Binding the bacterial DUF6881 domain-containing protein

A tryptophan on a strand, flanked by other aromatic side chains and by loops rich in acidic residues, marks the binding site on this target, a bacterial DUF6881 domain-containing protein. The sequence used may be just one domain of it.

Target sequence: MKYYKRNWDEPRGDEFDFWGTSLWYFECGEDDYALRQIEVYGDGTVLKYDENHPEDQYGKLSEAPFEADEFAEFEITKEEFENIWLNEQ

Starting binder, a helical miniprotein of 72 residues: QKRNMEEERKKSIEILEKMMKAFEEAKTPEEFAEALDKIRKEAGMTEKEFAKFKRAMQFKILQLWKKKKKLQ

All structures here are computed, and every binding outcome is a prediction from a modelled interface rather than a measurement.

At the start, binder helix 3 sets Phe59 among target Trp8, Trp24, Phe26 and Phe71, while helix 1 meets target Asp31, Tyr33, Glu63 and Ala64. Every substitution is made in the binder, on the running best.

1. Q: What does Ser12→Ala in helix 1 do? A: Computed binding stays about level. The hydrogen bond to target Glu63 disappears and alanine only grazes that residue, which suggests the bond is worth little. The starting design remains the running best.

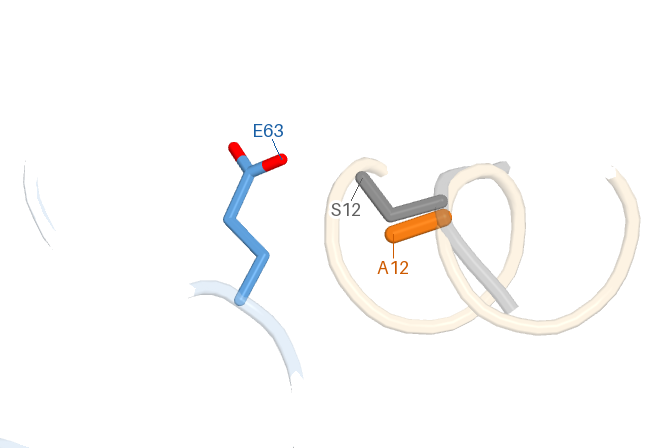
Ser12→Ala beside target Glu63, with the old side chain gray, the new one orange and the target blue. Dashes in these pictures mark polar contacts in a single prediction; the description keeps to bonds found in a majority of the models.

2. Q: How does Met57→Asn in helix 3 fare? A: It is predicted to improve binding and is carried forward. Methionine rests against target Glu63 and Ala64, whereas asparagine hydrogen-bonds to their backbone and to target Ser62. A compact amide probably suits this loop because it can pair with the exposed polar groups.

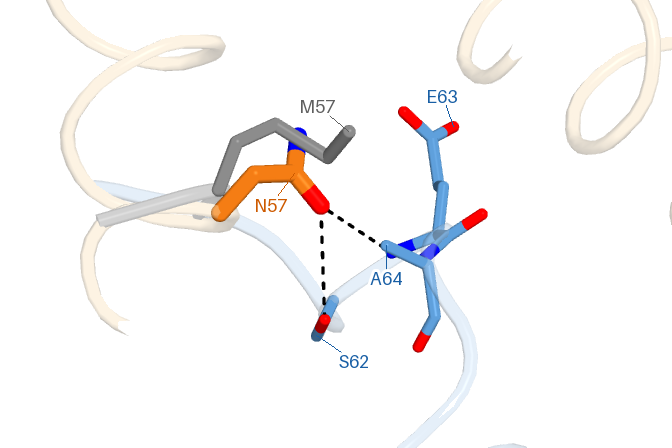
Met57→Asn with target Ser62, Glu63 and Ala64.

3. Q: What follows from Met5→Phe, Leu16→Phe and Glu24→Phe in helix 1, with Gln63→Ser in helix 3? A: Computed binding goes up, and all four enter the running best. Binder Phe5 keeps the contact with target Glu51 and adds target Pro54, while Phe16 settles against target Ala64, which leucine only brushed. Binder position 24 stays off the interface, and Ser63 gives up a hydrogen bond to target Glu67. The broader rings plausibly add packing, but no substitution is isolated.

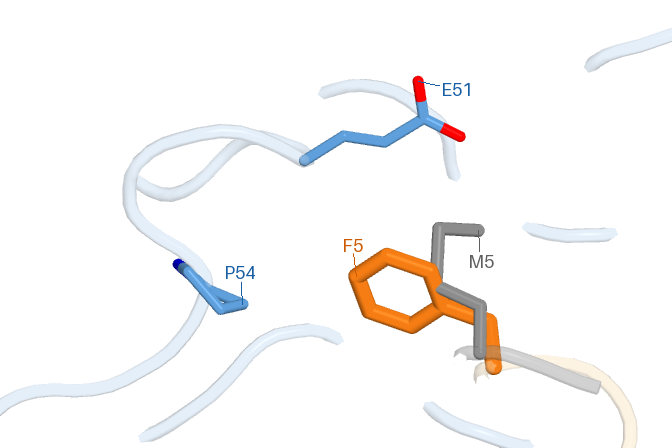
Met5→Phe with target Glu51 and Pro54.

4. Q: What happens with Lys52→Gln, Phe53→Ile, Asn57→Tyr and Lys60→Met, all in helix 3? A: Computed binding goes down sharply, so the set is dropped. Binder Gln52 lacks the charge for lysine's salt bridge to target Glu55, and Ile53 loses contact with target Glu63. Tyr57 replaces asparagine's hydrogen bonds with simple packing, and Met60 adds contact with target Pro65. The lost polar pairings may explain much of the fall.

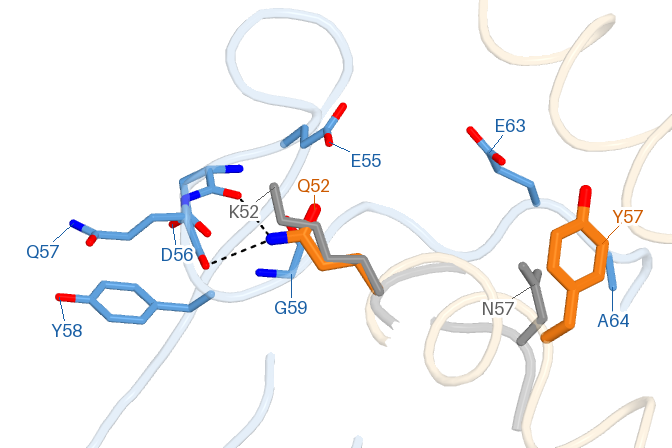
Lys52→Gln and Asn57→Tyr with target Glu55 through Gly59, Glu63 and Ala64.

5. Q: What comes of Gln1→Ser at the chain's start, Ile13→Glu in helix 1 and Lys54→Leu in helix 3? A: Predicted binding hardly moves, and the running best stands. Binder Ile13 only skims target Tyr33, and none of the new side chains holds a lasting contact with the target.

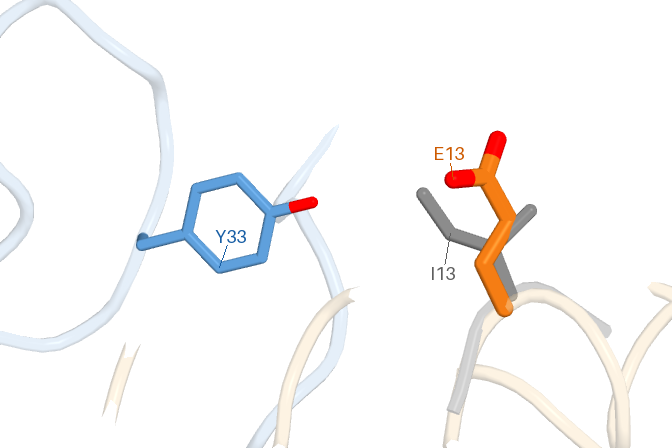
Ile13→Glu with target Tyr33.

6. Q: How do Phe5→Met, Glu6→Ser and Phe16→Tyr in helix 1 fare alongside Ser63→Gln? A: They are predicted to impair binding greatly and are discarded. Binder Met5 lies against target Tyr33 instead of Glu51 and Pro54, and Tyr16 scarcely reaches target Ala64. Ser6 stays clear of the target, while Gln63 meets target Glu70. Helix 1 seems to lose its seating.

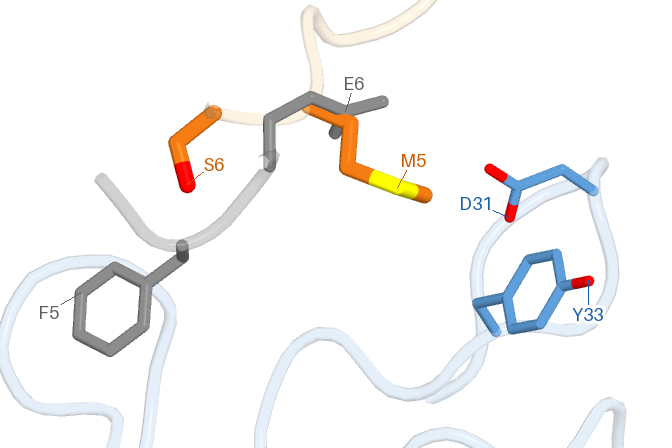
Phe5→Met and Glu6→Ser with target Asp31 and Tyr33, the old binder overlaid on the new pose.

7. Q: What about Phe5→Met, Ile13→Gly and Phe16→Val in helix 1, plus Leu62→Arg in helix 3? A: Computed binding goes far down, and nothing is kept. Binder Arg62 gains salt bridges to target Asp9 and Glu10, but Met5 misses target Pro54, and Gly13 and Val16 lose touch with the target. The new charge pairs apparently cannot offset the smaller side chains on helix 1.

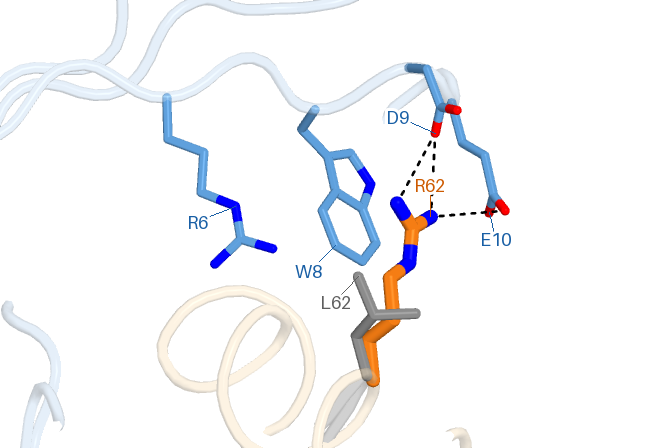
Leu62→Arg with target Arg6, Trp8, Asp9 and Glu10.

8. Q: What does Arg55→Tyr in helix 3 do? A: It is predicted to impair binding, so arginine stays. Despite the like charge of nearby target Arg12, binder Arg55 hydrogen-bonds to that residue's backbone, forms a salt bridge with target Asp14 and lies against target Trp24. Tyrosine retains only packing against Arg12. Arginine's partnerships seem to outweigh the repulsion.

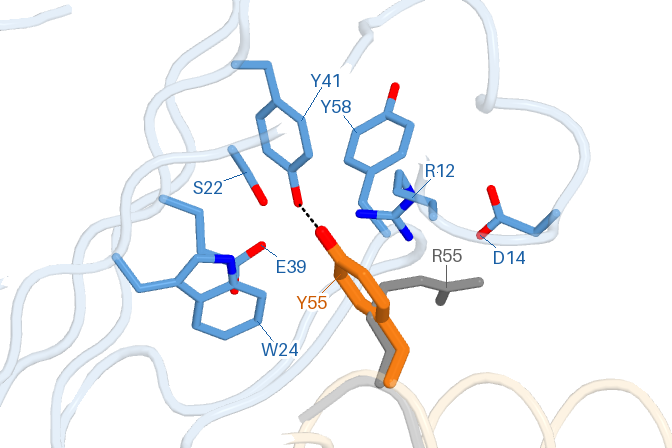
Arg55→Tyr among target residues including Arg12, Asp14 and Trp24.

9. Q: What results from Glu8→Tyr and Phe16→Tyr in helix 1, with Leu62→Lys? A: Computed binding is about the same, leaving the running best in place. Binder Tyr8 removes a negative charge near target Glu63 and hydrogen-bonds to target Glu55 and Lys60. Tyr16 spreads over target Glu63 to Pro65, and Lys62 still meets target Trp8. Binder Arg9, however, trades its salt bridge to target Asp31 for backbone hydrogen bonds. Extra contacts need not raise predicted binding.

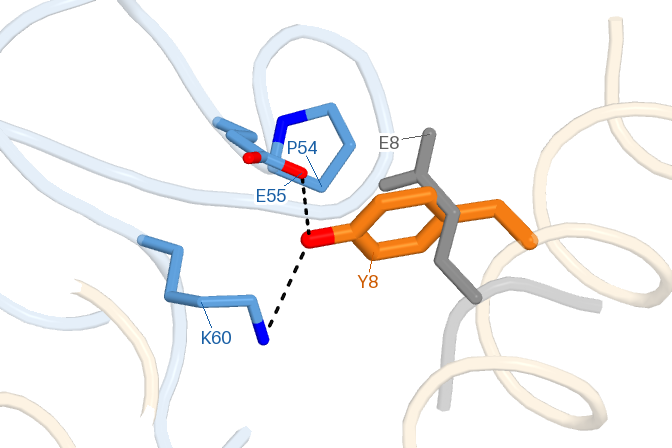
Glu8→Tyr with target Pro54, Glu55 and Lys60, the old binder overlaid on the new pose.

10. Q: How do Glu8→Lys and Ser12→Asn in helix 1 combine with Ala56→Leu and Gln58→Val in helix 3? A: Computed binding goes down steeply, and the set is rejected. The variant cannot be placed reliably, so its contacts are unknown. In the running best, Ala56 sits against target Lys60 and Gln58 against target Trp8 and Trp24. Leucine might crowd the first spot and valine fall short of the second.

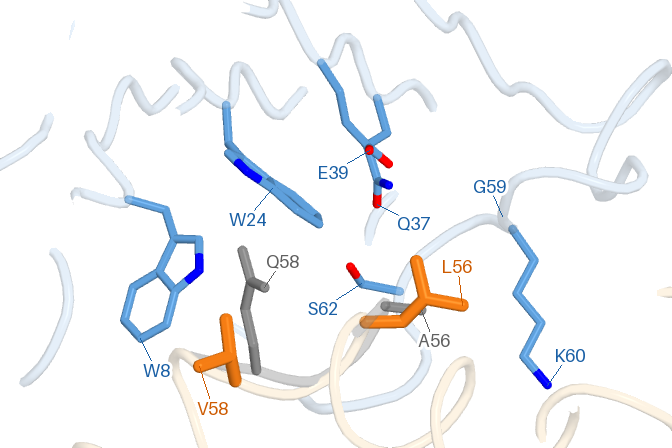
Ala56→Leu and Gln58→Val with target residues including Trp8, Trp24 and Lys60.

11. Q: What is the effect of Glu8→Asn, Phe53→Thr and Leu62→Ala? A: Computed binding goes down, and none is retained. Binder Asn8 finds no steady partner, Thr53 exchanges packing against target Glu63 for a hydrogen bond to target Lys60, and Ala62 still touches target Trp8. The smaller side chains may bury less surface, and binder Arg9 also loses its salt bridge to target Asp31.

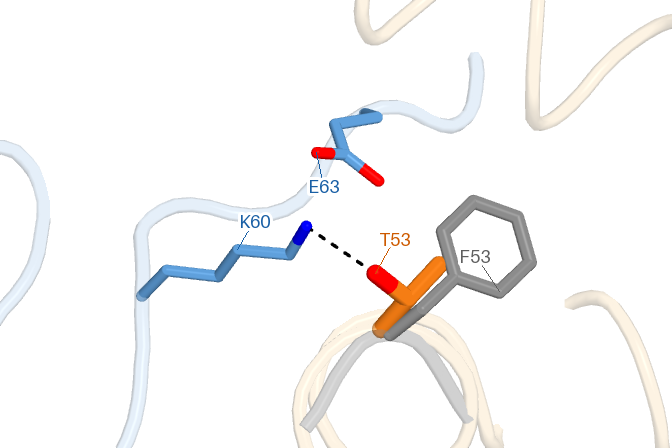
Phe53→Thr with target Lys60 and Glu63.

12. Q: What happens when helix 3 takes Lys52→Ser, Phe53→Tyr, Gln58→Met and Ser63→His? A: The combination is predicted to impair binding severely and is set aside. Binder Ser52 loses the salt bridge to target Glu55 and the hydrogen bond to the backbone of target Asp56. Tyr53 and Met58 keep their predecessors' partners, and His63 meets target Glu70. Losing the long, charged lysine is the likeliest cause, though it is not tested alone.

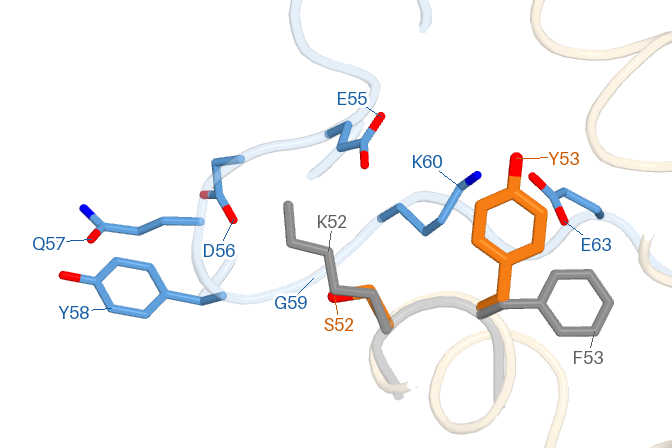
Lys52→Ser and Phe53→Tyr with target Glu55 through Lys60 and Glu63.

13. Q: How does the loop substitution Thr28→Ser fare with Asn57→Ser, Leu62→Tyr and Ser63→Gln? A: Computed binding goes down, so the running best holds. Binder Ser57 is polar but apparently too short to bond with the target loop as asparagine does. Position 28 stays away from the target, and Tyr62 remains against target Trp8. Binder Gln63 regains its hydrogen bond to target Glu67 without rescuing the set.

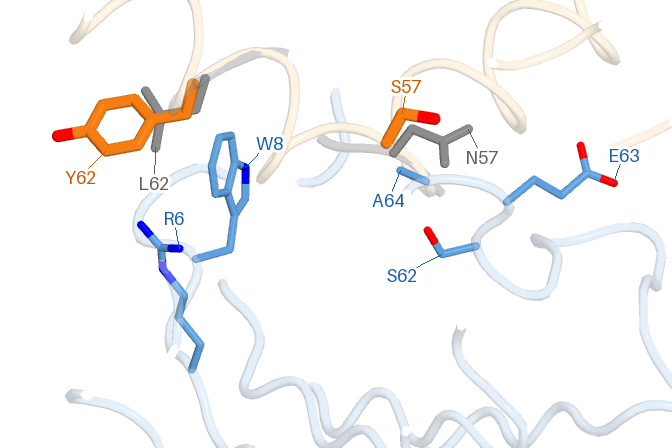
Asn57→Ser and Leu62→Tyr with target Arg6, Trp8 and Ser62 through Ala64.

14. Q: What do Phe5→Met and Phe16→Tyr do together with Lys41→Ile in helix 2 and Ile61→Gly in helix 3? A: They send computed binding far down and are dropped. Binder Met5 loses target Pro54, and Tyr16 loses target Ala64. Positions 41 and 61 have no lasting target contact before or after, although flexible glycine could weaken helix 3.

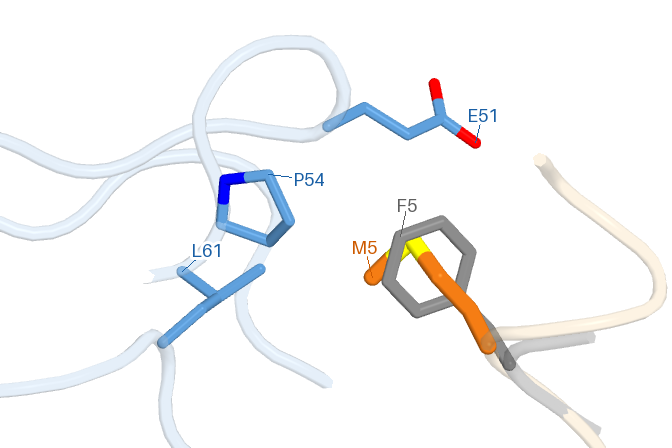
Phe5→Met with target Glu51, Pro54 and Leu61.

15. Q: What comes of Gln1→Ser with Ser12→Ala and Glu14→Ile in helix 1? A: The trio is predicted to improve binding and gives the new running best. Binder positions 1 and 14 stay off the interface, and Ala12 forfeits the hydrogen bond to target Glu63. That glutamate now gains packing from binder Arg9 and a further hydrogen bond from binder Asn57. The benefit may be indirect, since the substituted residues' own contacts do not explain it.

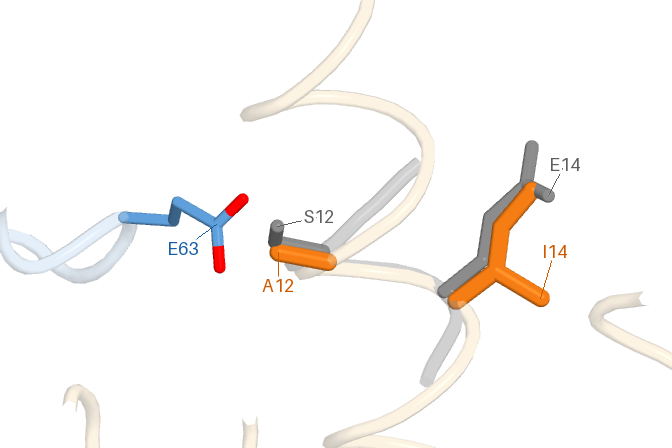
Ser12→Ala and Glu14→Ile with target Glu63.

16. Q: What does Asn57→Tyr do on its own? A: Computed binding goes down sharply, and asparagine stays. Tyrosine leans on target Glu63 and Ala64 but makes none of the amide's hydrogen bonds. Binder Phe5 also loses target Glu51 and Pro54, and Arg9 its salt bridge to target Asp31, so the bulky ring may displace helix 1. This substitution could account for much of the loss in trial 4.

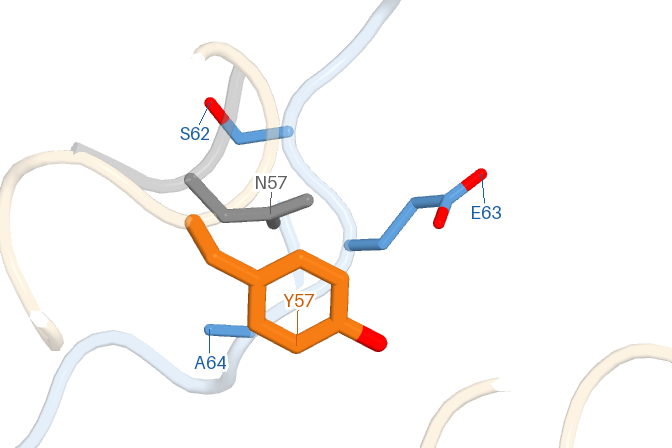
Asn57→Tyr with target Ser62, Glu63 and Ala64.

17. Q: How do Ile61→Gly, Leu62→Tyr and Ser63→Gln, neighbours in helix 3, fare? A: They are predicted to impair binding heavily and are not adopted. Contacts do not explain it: binder Tyr62 still meets target Trp8, Gln63 adds a hydrogen bond to target Glu67, and position 61 remains off the interface. The other two substitutions also appear in the milder loss of trial 13, which hints that glycine destabilizes the binder's fold.

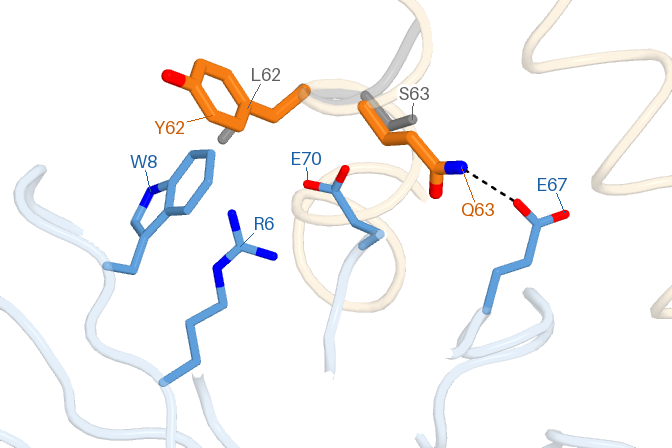
Leu62→Tyr and Ser63→Gln with target Arg6, Trp8, Glu67 and Glu70.

18. Q: What follows from Ile13→Met in helix 1 with Lys52→Ser, Phe59→Glu and Leu62→Gln in helix 3? A: Computed binding goes down a long way, and the running best is unchanged. No trustworthy arrangement of the complex emerges. Swapping binder Phe59 for a carboxylate probably suits the target's aromatic pocket poorly, but Lys52, which pairs with target Glu55, and Leu62, which covers target Trp8, are replaced too.

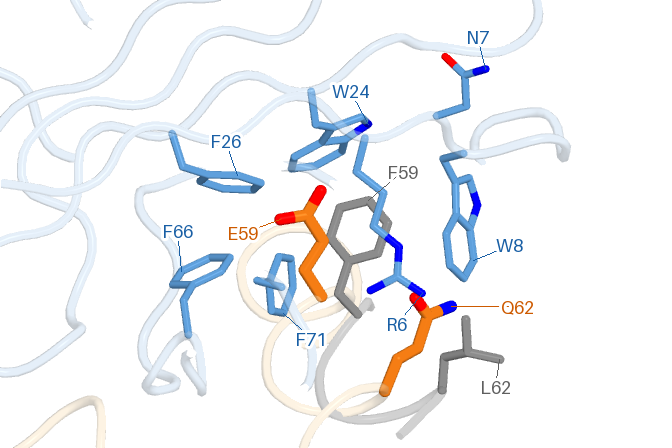
Phe59→Glu and Leu62→Gln with target Trp8, Trp24, Phe26 and Phe71, the variant overlaid on the earlier design's pose.

The overall best is the design from trial 15, with predicted binding far above that of the start. It carries Gln1→Ser, Met5→Phe, Ser12→Ala, Glu14→Ile, Leu16→Phe, Glu24→Phe, Met57→Asn and Gln63→Ser.

Final sequence: SKRNFEEERKKAIIIFEKMMKAFFEAKTPEEFAEALDKIRKEAGMTEKEFAKFKRANQFKILSLWKKKKKLQ

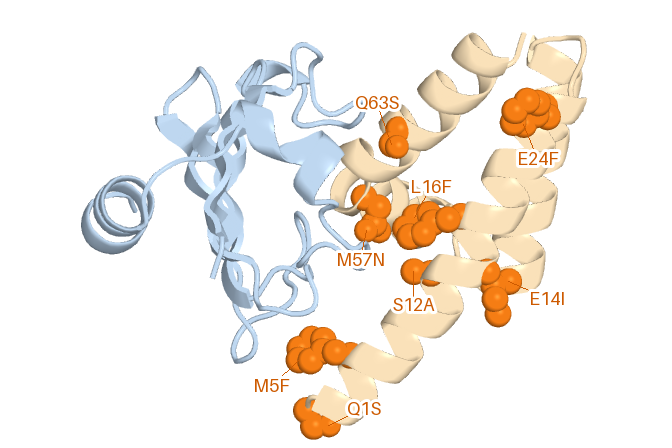
The whole final complex, with the target pale blue, the binder pale orange and side chains that differ from the start as orange spheres.

The predictions favor a binder whose helix 3 combines aromatic packing with well-placed polar groups. Single substitutions give the clearest support to Asn57, a compact amide for the target's Ser62–Ala64 loop, and to Arg55, a long cation that reaches target Asp14. Combined substitutions and contacts suggest keeping Phe59 in the aromatic pocket, Lys52 beside target Glu55, Phe53 against target Glu63, a small residue at 56, and side chains at 58 and 62 long enough to cover target Trp8.

On helix 1, the predictions favor Phe5 against target Pro54 and an aromatic ring at 16 against target Ala64, though neither is tested alone. They disfavor methionine or tyrosine at binder position 57 and tyrosine at 55. Less certainly, they also count against serine at 52 or 57, a negative charge at 59, and glycine within a helix, even where it does not touch the target.